# Side-chain replacements in a minibinder against a DUF7909 protein

The target was a DUF7909 domain-containing protein from sordariomyceta fungi. Its binding site spanned several strands and their neighbouring loops, a surface rich in charged and polar side chains.

Target sequence: MVSYLKLKLLAAAVGVSACTLPTDPSSNNITTGFGIQVQNPAAPVVHNRYMNLWSAGGGDQHLYLSPAGDAAFNLTLDNGVISRGIIHAVINGEYTADDNTTKLFMTERGDPKAYFQPVYGCNPDTDAVQLELDFISRAALPGGFICVRSASGDRHEFRYSPPGNTAVREDRPCYEVTLAVVQAPAA

Starting sequence of the 67-residue binder: MTKEQRDYALYYIANVIFDAKDDLEWAKEKGKPFRGEVIATNYDVEKVYEMSDEEVGELYEKFKRRQ

All structures and outcomes here were computed, and none was checked by experiment. Each candidate was made from, and compared with, the parent sequence, meaning the best design up to that point. The starting binder met the target mainly through its first helix and the loop after it.

Candidate 1. The takeaway for F18Q, in the first helix, was that predicted binding improved. Binder Phe18 had rested against target His62, whereas glutamine found no consistent partner, and binder Tyr11 gained a hydrogen bond to target Asp111. A polar side chain may have suited this spot better than a hydrophobic ring, though the local contacts did not explain the gain. F18Q was carried forward.

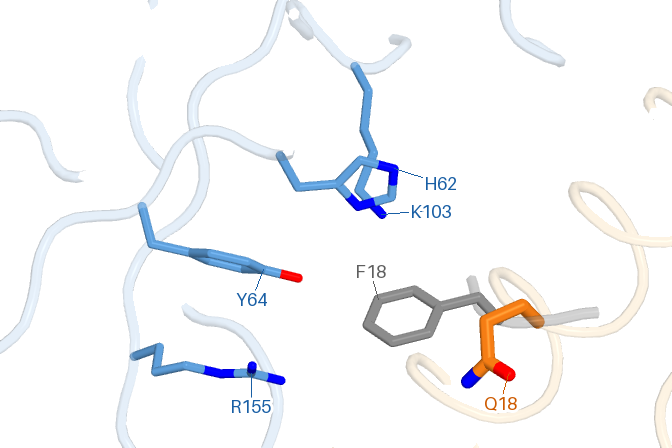
F18Q is shown near target His62, Tyr64 and Lys103, with the old side chain gray, the new one orange and target residues blue. In every panel, a dashed line is a polar contact in that particular model; some don't hold up in repeat predictions, and the text doesn't count them.

Candidate 2. Once the binder acquired Y11H and R66N, the modelled complex was about as stable as before. In the first helix, histidine traded tyrosine's hydrogen bonds to target Asp60 and Asp111 for one to Thr107. In the fourth, asparagine gave up a salt bridge to target Glu94. New contacts elsewhere may have offset these losses, and the parent sequence stayed.

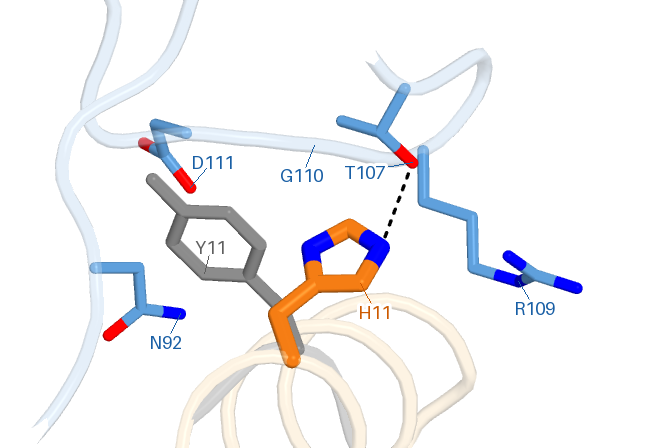
Y11H is shown near target Thr107, Arg109 and Asp111, with the old binder overlaid on the new pose.

Candidate 3. K30E, when placed in the parent sequence, left predicted binding roughly where it was. Binder Lys30, late in the first helix, had only grazed target Ser150 and Asp154, and glutamate made no lasting contact. The position was probably too peripheral for this charge reversal to matter, and the replacement was not kept.

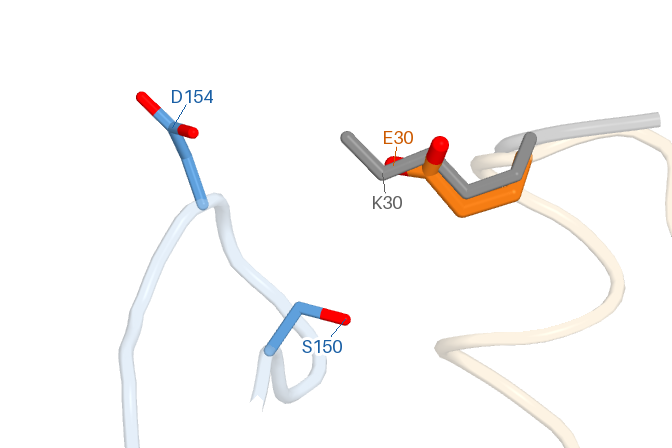
K30E is shown beside target Ser150 and Asp154.

Candidate 4. The computed outcome of D22E, R35A and E46D was a destabilized complex. The longer Glu22 in the binder's first helix reached target Ser152 and Arg155, but also lay near the like charge of Glu157. Alanine removed the binder loop's packing against target Arg169, while position 46, in the third helix, had no steady partner either way. The binder also shifted and lost contacts with target Asp111 and Glu94. No single replacement could be blamed, and all were dropped.

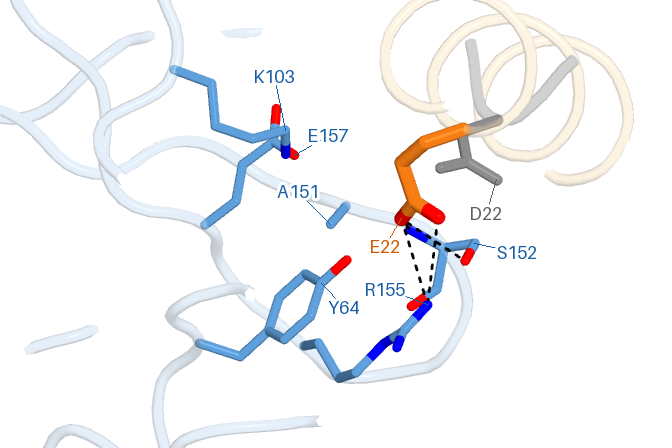
D22E is shown among target Ser152, Arg155 and Glu157.

Candidate 5. With E25D, the binder was predicted to hold the target about as firmly. Shortening this first-helix acid by one carbon loosened its packing against target Ser152, suggesting that the contact contributed little. The parent sequence was retained.

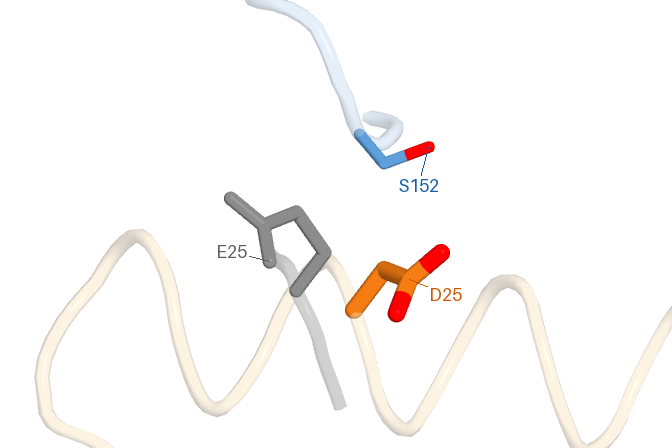
E25D is shown next to target Ser152.

Candidate 6. Predicted binding after D22Y, W26Y and Q67H was far worse than that of the parent sequence. Binder Trp26, in the first helix, had hydrogen-bonded to target Ser150 and nestled against Ala151, Ser152, Arg169 and Arg172. Binder Asp22 had brushed target Lys103, and the binder's terminal Gln67 had lain against target Glu94. The candidate could not be placed reliably and was discarded. Loss of the broad indole ring was one plausible cause.

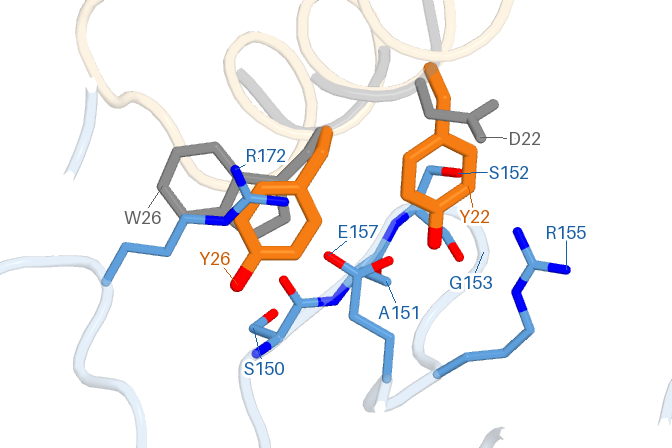
W26Y and D22Y are overlaid on the parent pose near target Ser150, Ser152, Arg155 and Arg172.

Candidate 7. For D23E, W26K and P33L, the takeaway was a steep decline in predicted binding. Binder Asp23, in the first helix, had formed salt bridges with target Arg149 and Arg172, and the backbone of binder Pro33 had bonded to target Arg169. Lysine at position 26 would put a positive charge near target arginines where a flat ring had been. With no dependable pose, that explanation remained a guess, and nothing was kept.

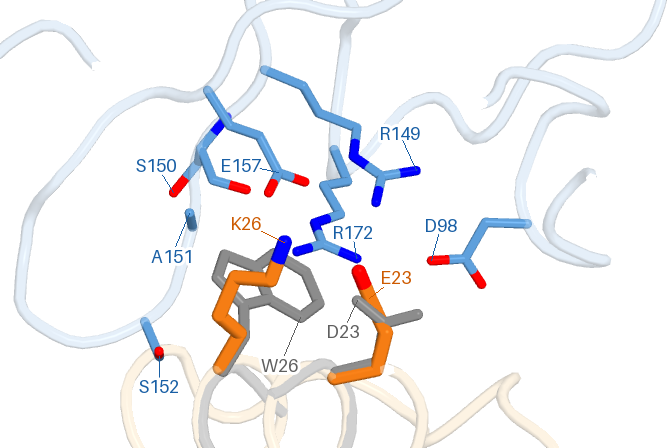
W26K and D23E are overlaid on the parent pose near target Arg149, Ser150 and Arg172.

Candidate 8. When the binder took on P33Q, the complex was expected to be less stable. This loop position kept its backbone hydrogen bond to target Arg169, but binder Arg35 stopped leaning on that arginine. Proline restricts backbone motion, so it may have held the loop in a useful shape. Pro33 stayed.

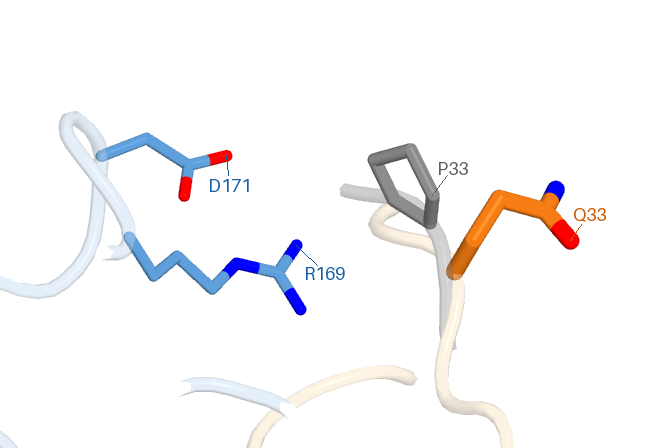
P33Q is shown with target Arg169 and Asp171.

Candidate 9. E25Q, E29N and F63K, placed together in the parent sequence, shifted predicted binding favorably. The two first-helix positions lost their contacts with target Ser152 and Gly153, while binder Lys63, in the fourth helix, came just within reach of target Glu94. Every replacement made the binder's net charge more positive, but the contacts offered no clear explanation. All three were carried forward.

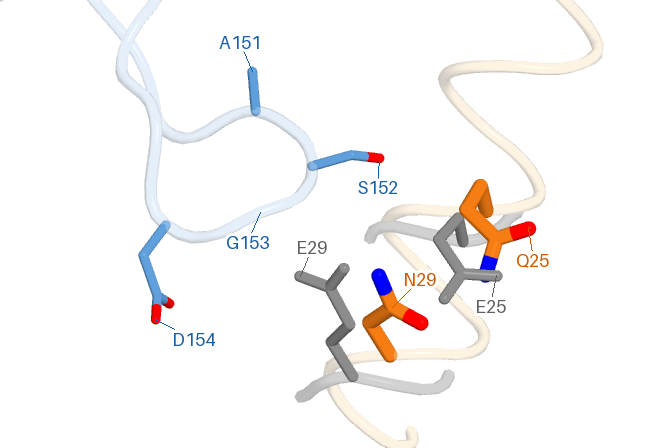
E29N and E25Q are shown beside target Ser152, Gly153 and Asp154.

Candidate 10. The predicted outcome of D19S and R35D was a severely destabilized complex. Serine removed the first-helix charge that had paired with target Lys103, and aspartate replaced the loop arginine near target Arg169. Although an acid there might look complementary, no trustworthy pose emerged, and the pair was set aside.

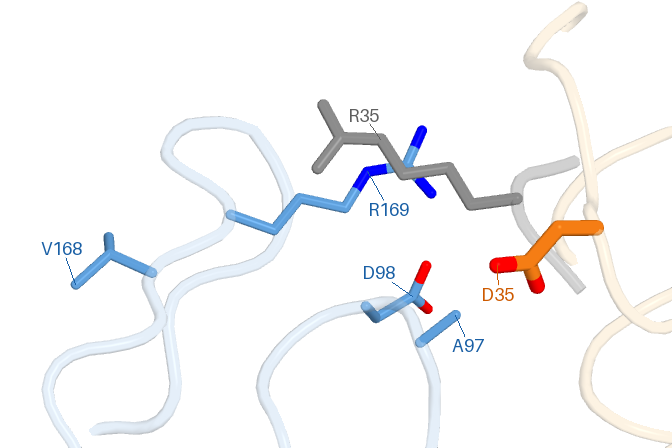
R35D is overlaid on the parent pose near target Asp98 and Arg169.

Candidate 11. With Y8A, D23F and N29K, all in the first helix, the binder was modelled as holding the target far less firmly. Binder Tyr8 had touched target Asn92 and Asp111, binder Asp23 had paired with target Arg149 and Arg172, and binder Asn29 had lacked a regular partner. Phenylalanine cannot form salt bridges and alanine offers little surface, so either could have contributed. The candidate's placement was uncertain, and it was dropped.

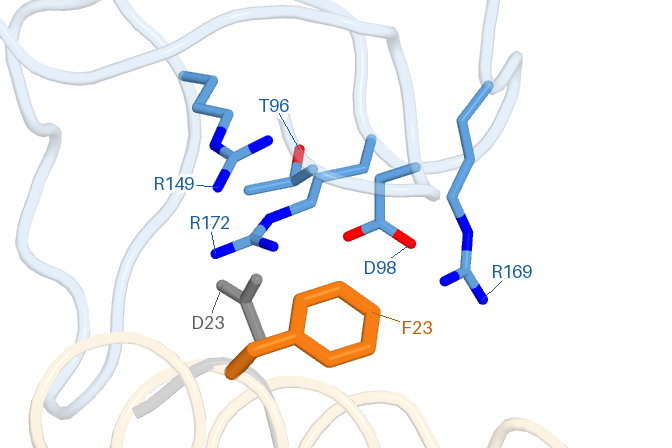
D23F is overlaid on the parent pose near target Asp98, Arg149 and Arg172.

Candidate 12. Computed binding after Y12Q and W26Y fell far below that of the parent sequence. Binder Tyr12, in the first helix, had covered target Asn92 and Gly93, so the pair reduced aromatic surface at two separate patches. No reliable pose was found, and neither replacement was kept. W26Y had again accompanied a large loss, though never on its own.

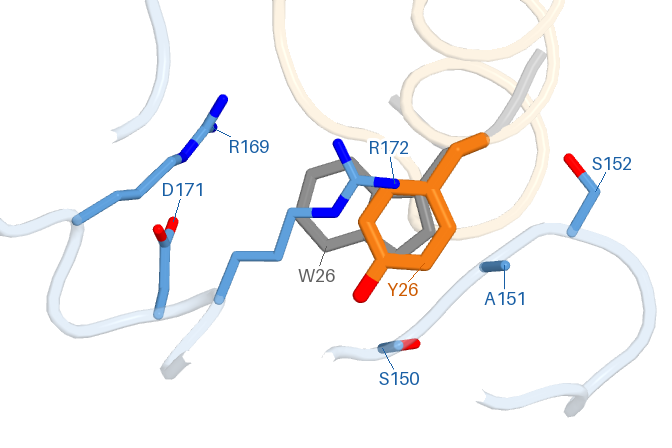
W26Y is overlaid on the parent pose near target Ser150, Arg169 and Arg172.

Candidate 13. The takeaway for D19N was that predicted binding deteriorated sharply. Asparagine is close to aspartate in size but lacks the charge needed for the salt bridge to target Lys103. That small change left the binder without a convincing pose, pointing to a need for negative charge here. Asp19 stayed.

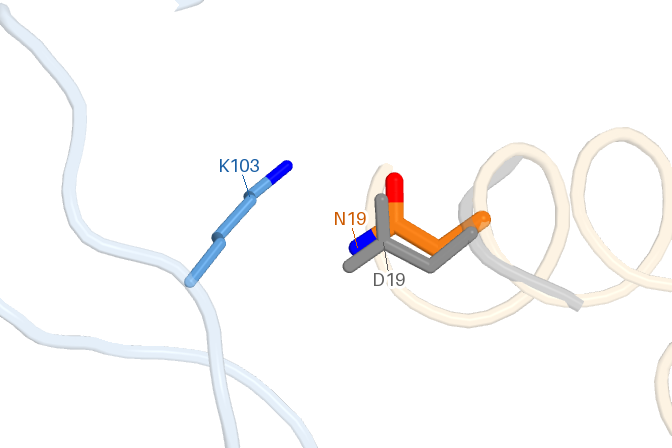
D19N is overlaid on the parent pose beside target Lys103.

Candidate 14. Once the binder acquired Y11S, the modelled complex was more stable. Tyrosine had contacted target Asp60 and Arg109, whereas serine sat against target Phe105 and hydrogen-bonded to Arg109 and Asp111. The binder shifted, bringing its Asp7 against target Arg109 and Gly110. The smaller side chain may have let this end of the helix settle differently. Y11S was carried forward.

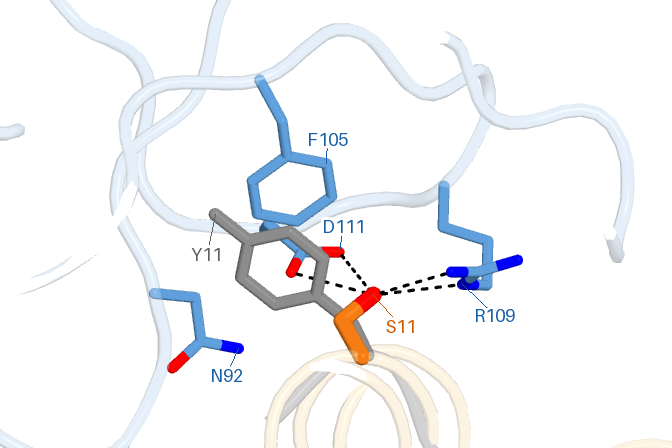
Y11S is shown near target Phe105, Arg109 and Asp111, with the old binder overlaid on the new pose.

Candidate 15. S11Y, Y12F and D22I, introduced into the parent sequence, shifted predicted binding very unfavorably. They restored bulk at position 11, removed a hydroxyl at 12 and made 22 hydrophobic. Binder Asp22 had by then been bonding to target Ser152 and Arg155, which an isoleucine side chain cannot do. The effects could not be separated, no pose was credible, and the parent sequence stood.

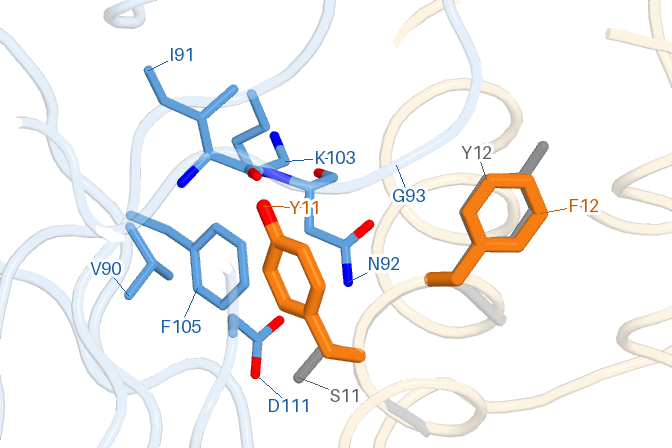
S11Y and Y12F are overlaid on the parent pose near target Asn92, Gly93, Phe105 and Asp111.

Candidate 16. The computed outcome of Q18F was a greatly destabilized complex. In this parent sequence, binder Gln18 had hydrogen-bonded to target His62 and the backbone of Ala56. Phenylalanine touched both but could make neither bond, and binder Tyr8 lost its hold on target Asn92. As in candidate 1, the site appeared to prefer the amide, and Gln18 stayed.

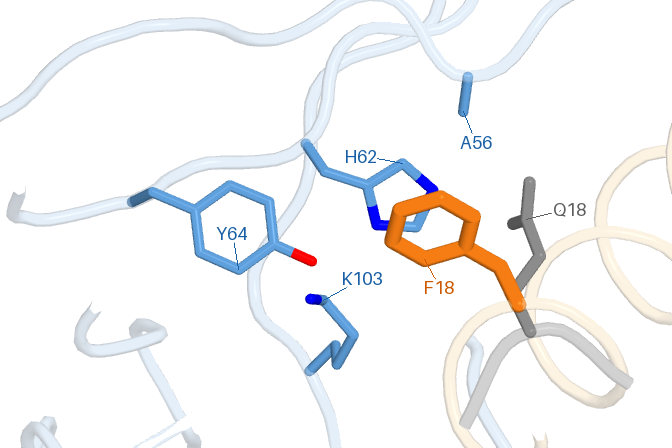
Q18F is shown with target Ala56, His62 and Tyr64.

Candidate 17. With Q25E and N29E, the binder was predicted to hold the target more firmly. Both restored starting residues. Binder Glu29 again lay against target Ser152 and bonded to the backbone of Gly153, while binder Glu25 made only glancing contact. Farther along the interface, binder Asn15 gained packing against target Asn92 and Gly93. Glutamate's longer reach at position 29 may have helped, but the credit belonged to the pair, which was carried forward.

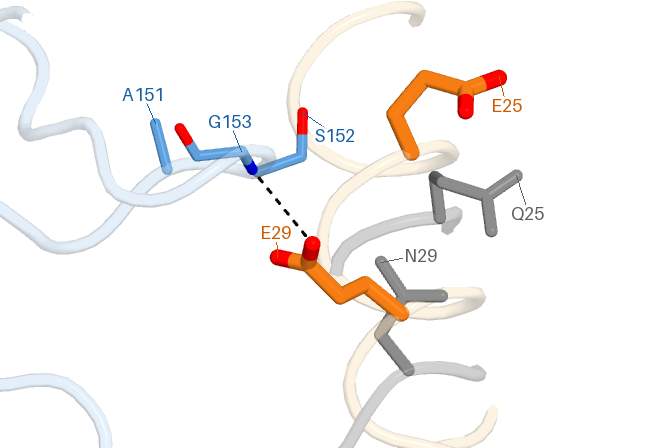
N29E and Q25E are shown beside target Ala151, Ser152 and Gly153.

Candidate 18. Predicted binding after N15M and D19Q was much poorer than that of the parent sequence. In the middle of the first helix, methionine packed broadly but surrendered asparagine's hydrogen bonds to target Thr102 and the backbones of Asn92 and Lys103. Binder Gln19 hydrogen-bonded to target Glu157 and Arg159, but lost aspartate's salt bridge to the latter. Either loss could have mattered, and neither replacement was kept.

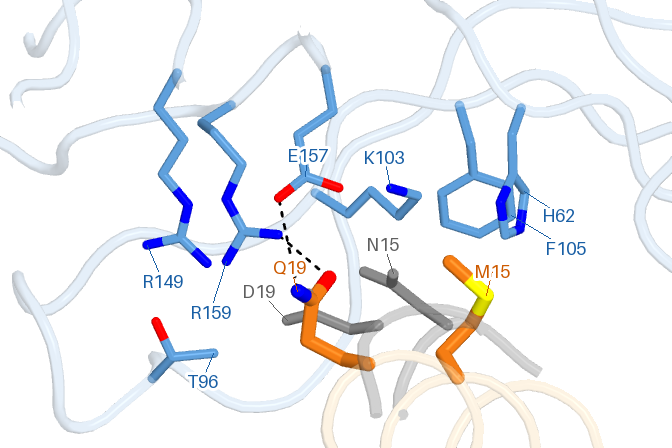
N15M and D19Q are shown among target Lys103, Phe105, Glu157 and Arg159.

The best design overall was candidate 17, which differed from the start by Y11S, F18Q and F63K. Its predicted binding was far better than that of the start, and its interface was modelled with confidence.

Final sequence: MTKEQRDYALSYIANVIQDAKDDLEWAKEKGKPFRGEVIATNYDVEKVYEMSDEEVGELYEKKKRRQ

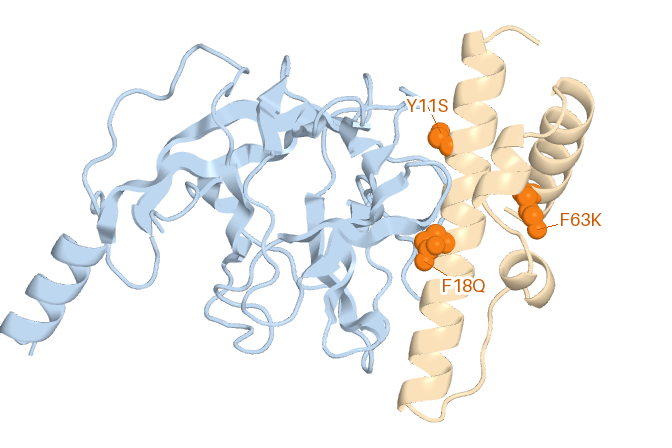
The whole final complex is shown with the target pale blue, the binder pale orange and the side chains that differ from the start as orange spheres.

Taken together, the predictions favored a binder whose first helix presented a largely polar face with aromatic residues toward either end. The clearest evidence came from single replacements. These supported a small serine at position 11 near target Asn92 and Asp111, glutamine at 18 beside target Ala56 and His62, and a charged aspartate at 19 near target Lys103 and Arg159. They also supported proline at 33 in the following loop.

Contacts and combined replacements gave more tentative guidance. They favored tryptophan at 26 against target Ser150, Arg169 and Arg172, tyrosines at 8 and 12 around target Asn92, and a hydrogen-bonding asparagine at 15. Aspartates at 22 and 23 paired with the target's basic residues, and glutamate at 29 reached target Gly153, while positions 25 and 30 were more tolerant. The changes to avoid, by these predictions, were neutralizing Asp19, putting phenylalanine at 18 and loosening the loop at 33, and probably also shrinking Trp26 or making positions 15, 22 and 23 hydrophobic.